Recognition of a nucleoside diphosphate kinase regulator by a minibinder

The target is a nucleoside diphosphate kinase regulator from Pseudomonadota.

Target sequence: MIDEFAKPDVAVPQSDHARLLRLAETLARRNPDLATQLFQELERAEILPDDTDRSIVRMGSTLDYETGNGDTRSVTLVFPSDENISLGQVSVLTPVGVALLGLSAGSQMDWHTRDGRTQRLKVTRIDSQPTPVSDPVMAGATASSSAQAN

Starting design: QRLFYLEDVEISPERALRLLERLLRLEPGREREIRRRREGGRSFMASGRRGGMKIFMYVSDREDLFLSIRNPPRRLESRIDRAVEDFVRAVRRQ

The two are predicted to dock like this:
Amino acid sequence: MIDEFAKPDVAVPQSDHARLLRLAETLARRNPDLATQLFQELERAEILPDDTDRSIVRMGSTLDYETGNGDTRSVTLVFPSDENISLGQVSVLTPVGVALLGLSAGSQMDWHTRDGRTQRLKVTRIDSQPTPVSDPVMAGATASSSAQAN
Amino acid sequence: QRLFYLEDVEISPERALRLLERLLRLEPGREREIRRRREGGRSFMASGRRGGMKIFMYVSDREDLFLSIRNPPRRLESRIDRAVEDFVRAVRRQ
Repeated sequence: MIDEFAKPDVAVPQSDHARLLRLAETLARRNPDLATQLFQELERAEILPDDTDRSIVRMGSTLDYETGNGDTRSVTLVFPSDENISLGQVSVLTPVGVALLGLSAGSQMDWHTRDGRTQRLKVTRIDSQPTPVSDPVMAGATASSSAQAN
Repeated sequence: QRLFYLEDVEISPERALRLLERLLRLEPGREREIRRRREGGRSFMASGRRGGMKIFMYVSDREDLFLSIRNPPRRLESRIDRAVEDFVRAVRRQ
């Protein structure tokens, strides 16, 4: 079992860090192994300002990654309520989602599937505009108006 | 791995750290590493290791405790359970 290989550094914006901590708390009873994994990533993460220009996988990021066999996948990292696998929206509350969280482009991360196999991923590209929900925050929300003003 | 989630106990970071240290002392040896980090507000994270045993804890803003113990030696499992149970009992009687 590969529990400790040299993990890449991770960095998480402050608001994501706070929300993910609360999410891990709610997960603690239902899926304690995943909650532990998420807590441990948040413990070691560098906390960034929300307006950081660092290129990292944050909540709402769309990114490309390569699997160990060279296949490329495009996903958007989302909270569970926004999960839609057919649209590539992968919940952070999945083993692959937790493994992607906070990575920079070029970083590699191993993660363990439930059947005990080790999977490798490499983040190859991160889009600059995070998308928290299937298109934009709720109708009439101030955030939607702010996005339009950009 | 042994997991404990303690809610409605209003545990302070100081008490949480004392539990961490007590659990680490169950494993023989001198070397231990303790890492602590305040996470904003009143929430708090701590971890420690001794030998192959690794302990992680998170204390929420409400001072609930999440506790994870990885690779506990089998000889210590009942003592770990008892230490946590004794701690919960002590906190809840107040």

All structures and outcomes described here are model predictions, and none has been checked by experiment.

The 94-residue starting design lays its β-strands across a largely helical patch of the target. At the center, binder F56, Y58 and F66 gather around target F39, and Y58 also hydrogen-bonds to target E25. On one side, binder L3 rests on target P32, while binder Y5 and E7 meet target R29. On the other, binder R37, M45 and S47 surround target E43. Each variant is compared with the reference, the best design up to that point.

1. The first variant combines L3F, E7V, R37E and M45R. Binder L3 touches target P32, E7 forms a salt bridge with target R29, R37 hydrogen-bonds to the backbone of target E43 and A45, and M45 lies against target L21 and E43. The variant is predicted to perform far worse than the reference, and no reliable pose emerges. Losing the salt bridge and bringing a carboxylate near target E43 are plausible costs, but the four changes cannot be separated.

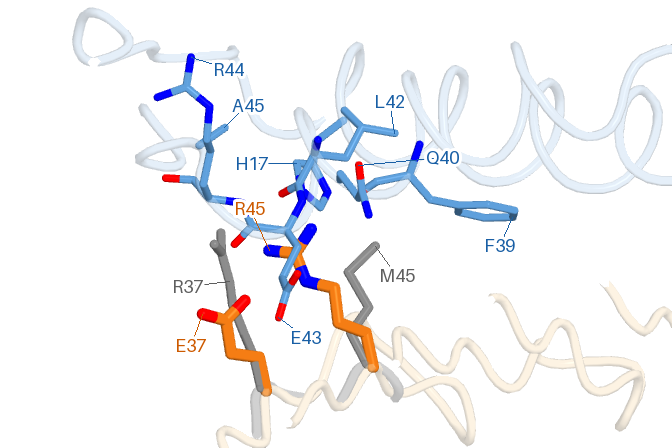
M45R and R37E near target F39, E43 and A45 with the designs superimposed, old side chains in gray, new ones in orange and target residues in blue. Throughout, dashed lines are the polar contacts of just the one model drawn; some don't hold up in repeat predictions, and the text doesn't count them.

2. The changes are K54S, F56W and S68A. Binder F56 sits against target F39, Q40 and E43, S68 grazes target T36, and K54 has no lasting contact. Of the two designs, the reference is the better predicted binder. The variant's placement is uncertain, though the larger indole may crowd the space beside target F39.

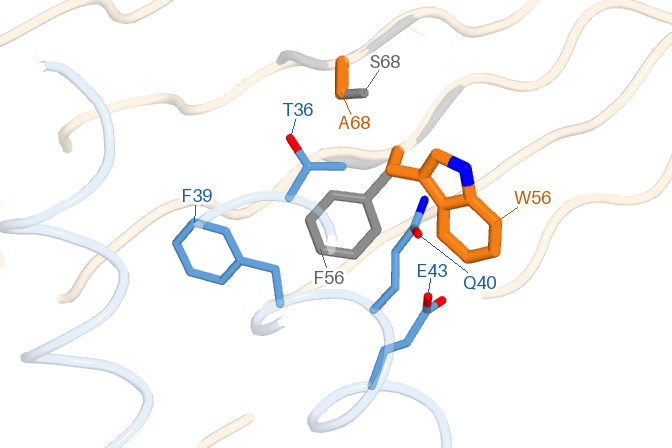
F56W and S68A near target T36, F39, Q40 and E43, with the designs superimposed.

3. M45L, F56E and Y58M alter the center, where binder M45 meets target L21 and E43, F56 meets target F39, Q40 and E43, and Y58 meets target L21, E25 and F39. Predicted affinity falls sharply, and the complex cannot be placed with confidence. Two aromatic rings and a hydrogen-bonding hydroxyl disappear together, and a glutamate probably sits poorly between the target's nonpolar F39 and acidic E43.

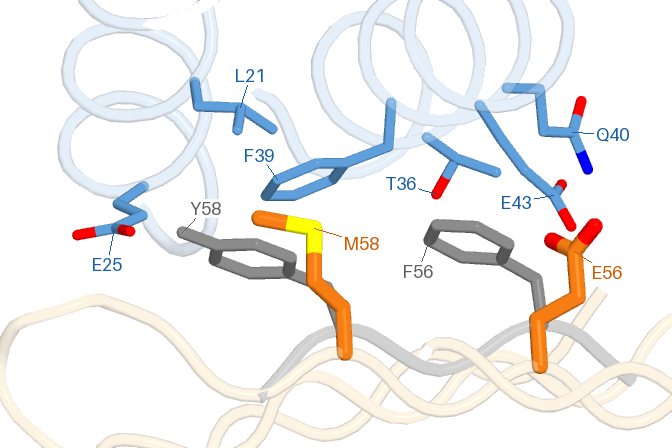
Y58M and F56E near target L21, E25, F39 and E43, with the designs superimposed.

4. This variant carries Q1N, R35H, R37Y and K54R. Binder Q1 hydrogen-bonds to target D33, R35 brushes target E43, and K54 makes no stable contact. Binder R37 holds the backbone of target E43 and A45 and leans on target I47. Modelled association is disfavored relative to the reference, with no dependable pose. One possible cause is that tyrosine cannot reproduce the several hydrogen bonds an arginine offers to backbone carbonyls.

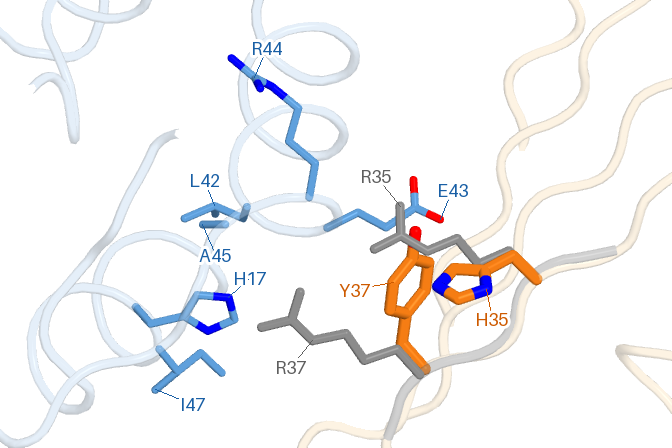
R37Y and R35H near target E43, A45 and I47, with the designs superimposed.

5. L3F is made alone, at the first-strand position that rests on target P32. The variant is predicted to perform far better and becomes the reference. F3 covers both target P32 and D33, while binder S68 gains a hydrogen bond and packing with target T36, and binder R37 settles against target E43. Aromatic faces pair well with proline rings, and the broader contact probably steadies the whole sheet. In the first variant, the accompanying changes evidently outweighed this benefit.

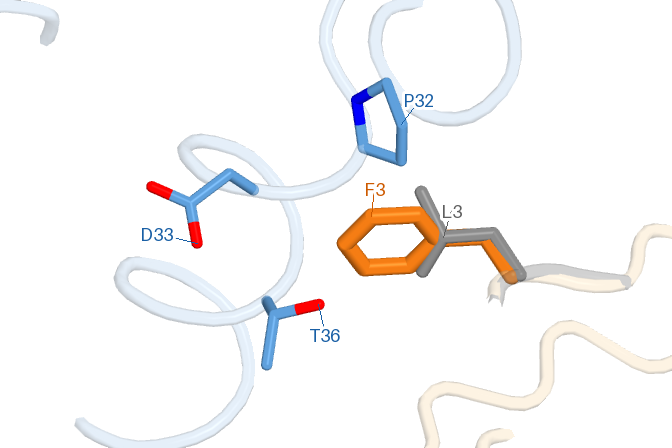
L3F beside target P32, D33 and T36, with the designs superimposed.

6. R2K, E7Q, M45R and S60L come together. Binder E7 pairs with target R29, M45 nestles among target L21, F39 and E43, S60 skims target E25, and R2 has no regular partner. The reference is by far the better predicted binder, and the variant finds no convincing pose. As in the first variant, position 7 loses its charge and arginine enters a partly nonpolar site, either of which could be costly.

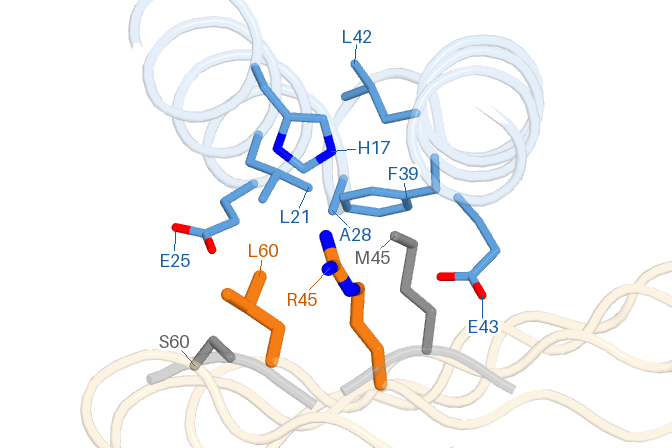
M45R and S60L near target L21, E25, F39 and E43.

7. The changes are E7S, Y58G, F66I and R92Q. Binder E7 pairs with target R29, Y58 spans target L21, E25 and F39, and F66 lies on target A28, P32, T36 and F39. Binder R92 has no steady contact. Computed affinity drops steeply, leaving the pose unresolved. Glycine removes a central side chain and tends to weaken β-strands, while isoleucine offers less surface than phenylalanine, so both packing and fold may suffer.

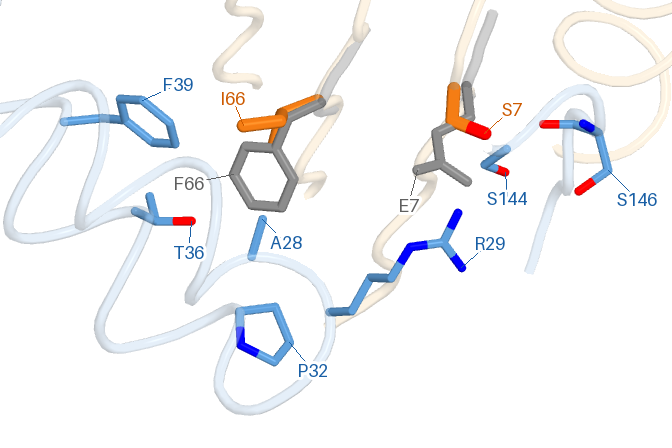
F66I and E7S near target A28, R29, P32 and F39, with the designs superimposed.

8. This variant combines Y5E, E7L, R35H and R92Y. Binder Y5 lies against target A28 and R29, E7 pairs with that same arginine, R35 grazes target E43, and R92 makes no lasting contact. Predicted association is strongly disfavored relative to the reference. E5 takes over the salt bridge and L7 hardly reaches target R29, while H35 and Y92 add no contacts. The pose shifts, and binder F66 slides from target P32 and T36 toward E25. A relocated ion pair apparently cannot make up for the lost packing.

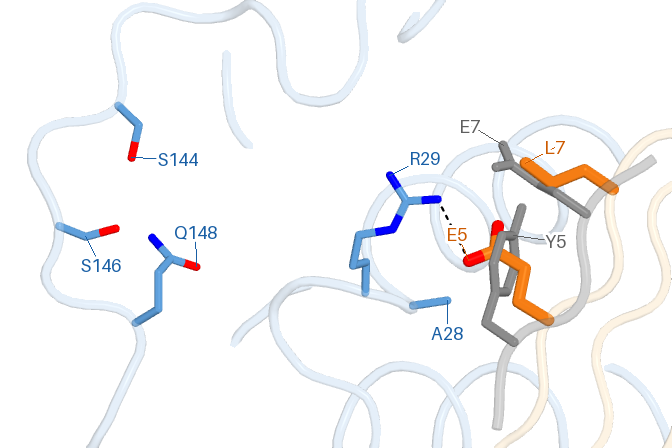
Y5E and E7L beside target A28 and R29.

9. The changes are E39L, K54R, F56L and R70Q. Binder E39 rests on target L21, K54 brushes target D3, F56 touches target F39, Q40 and E43, and R70 has no stable partner in the reference. The variant is predicted to perform better, and all four changes are carried forward. In a shifted pose, L39 keeps the contact with target L21, R54 pairs with target E4, L56 retains target F39 and Q40, and Q70 hydrogen-bonds to target Q40. Leucine should suit a leucine partner better than glutamate does, but the gain belongs to the group.

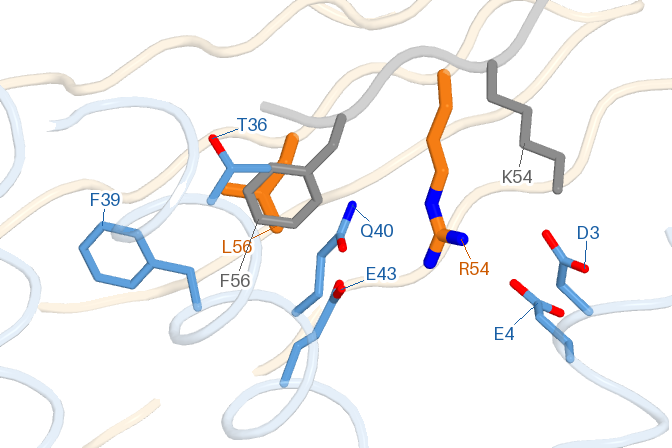
F56L and K54R with target D3, E4, F39 and Q40.

10. R2V, E7Q, R37G and Y58W are introduced. Binder R2 has no steady contact, E7 pairs with target R29, R37 engages target E43, A45 and I47, and Y58 meets target L21, E25 and F39. The reference is much the better predicted binder. W58 preserves the tyrosine's contacts, but Q7 trades a salt bridge for a hydrogen bond, and G37 loses its hold entirely. Those losses are the likelier explanation, although a cost from tryptophan is not excluded.

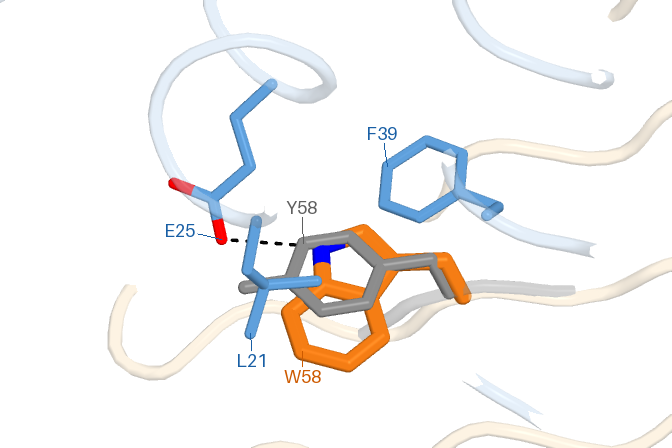
Y58W against target L21, E25 and F39.

11. R15I and R30D alter binder residues without lasting target contacts, and S47A alters the serine that hydrogen-bonds to target E43. Predicted affinity holds about steady, and the reference is kept. A47 packs against target E43, and binder Q70 picks up target T36. The hydrogen bond may be worth little, or the new packing may offset its loss.

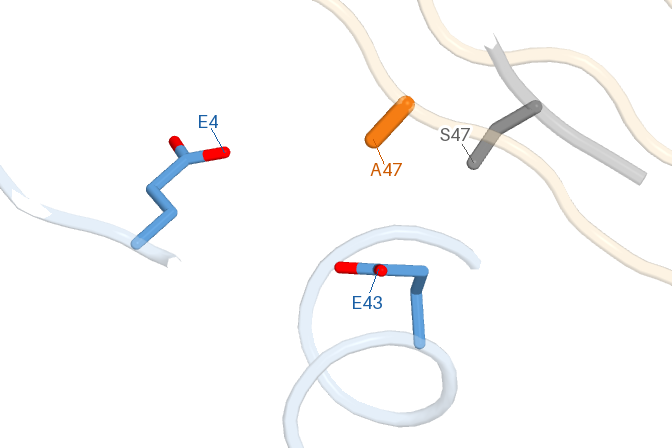
S47A with target E4 and E43.

12. F3L restores leucine where the binder's phenylalanine covers target P32 and D33. Modelled association is disfavored relative to the reference. L3 reaches only P32, and binder F66 loses its own contact with that proline. A regained hydrogen bond from binder Q1 to target D33 and packing of binder L56 on target E43 do not compensate. The ring at position 3 thus appears to matter in this background too.

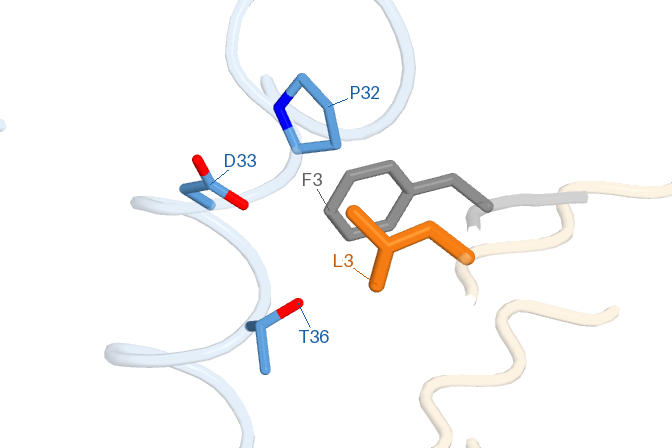
F3L beside target P32, D33 and T36.

13. S47A is made alone, replacing the binder hydroxyl that bonds to target E43. The variant is predicted to perform on par with the reference, which stays. A47 only brushes target E43, and the salt bridge between binder R54 and target E4 also lapses. Neither polar contact seems essential, perhaps because water competes well for these groups.

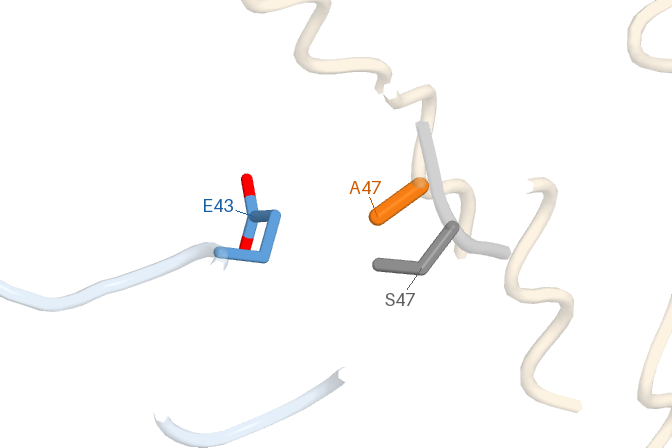
S47A beside target E43.

14. R30D, R38Y and G40P change two loop residues and one in the binder's second strand, none in steady contact with the target. The variant is the better predicted binder and becomes the reference. P40 now rests on target I47, and binder L39 extends to target H17, while D30 and Y38 remain uninvolved. Proline may both stiffen the loop and supply nonpolar surface, although its contribution is not isolated.

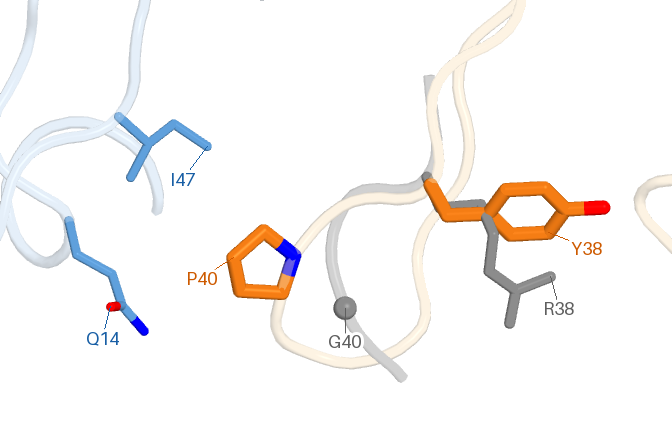
G40P and R38Y near target Q14 and I47.

15. P28E and G29A fall in a binder loop and A90E in its second helix, all without regular target contacts. Computed affinity is essentially unchanged, and the changes are not kept. The new side chains also stay off the interface, which probably explains the tolerance.

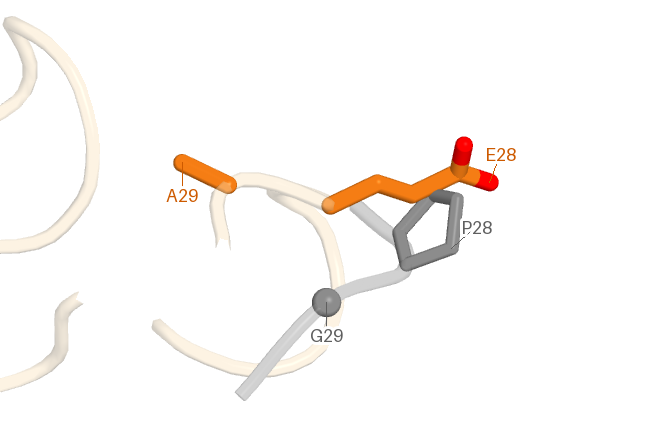
P28E and G29A with the designs superimposed and no target residue near enough to draw.

16. G48A adds a methyl group in the binder's third strand, where the glycine has no steady target contact. Predicted association is on par with the reference, which is retained. The alanine finds no partner either, consistent with a position that contributes little to recognition.

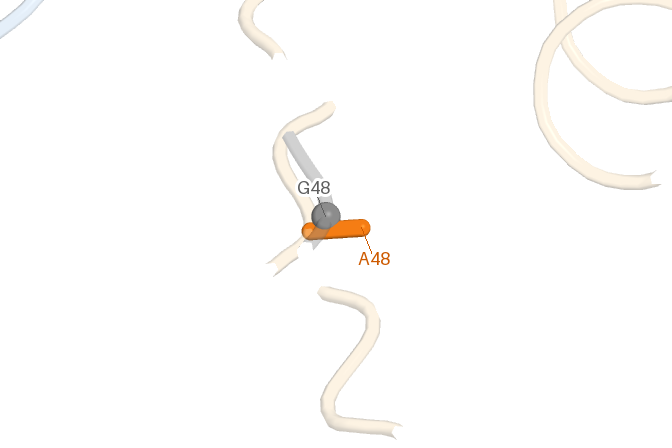
G48A, with no target residue near enough to draw.

The best design overall is variant 14, which carries L3F, R30D, R38Y, E39L, G40P, K54R, F56L and R70Q. It is predicted to bind far better than the starting design, with a confidently modelled interface.

Final design: QRFFYLEDVEISPERALRLLERLLRLEPGDEREIRRRYLPGRSFMASGRRGGMRILMYVSDREDLFLSIQNPPRRLESRIDRAVEDFVRAVRRQ

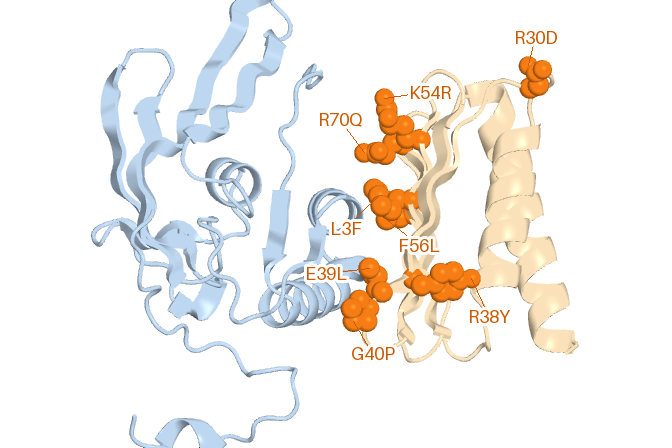
The final complex, with the target in pale blue, the binder in pale orange and side chains that differ from the start as orange spheres.

Against this target, the predictions favor a sheet that covers the nonpolar patches on the helices and makes polar contacts around them. The clearest preference, tested alone in both directions, is for phenylalanine over leucine at binder position 3, against target P32. The center is carried by binder M45, L56, Y58 and F66 around target F39, with Y58 also bonding to target E25. Binder Y5 covers target A28 and R29, and nonpolar L39 and P40 extend the surface to target H17, L21 and I47.

Among polar contacts, the predictions favor keeping an acid at binder position 7 for target R29 and an arginine at 37 for the backbone of target E43 and A45. Binder S68 and Q70 supply neutral hydrogen bonds to target T36 and Q40, while position 47 accepts serine or alanine. Best avoided are charges at binder positions 5, 45 and 56, tryptophan at 56, smaller residues at 58 and 66, and replacement of E7 or R37. These cautions are provisional, because each comes from variants with several simultaneous changes.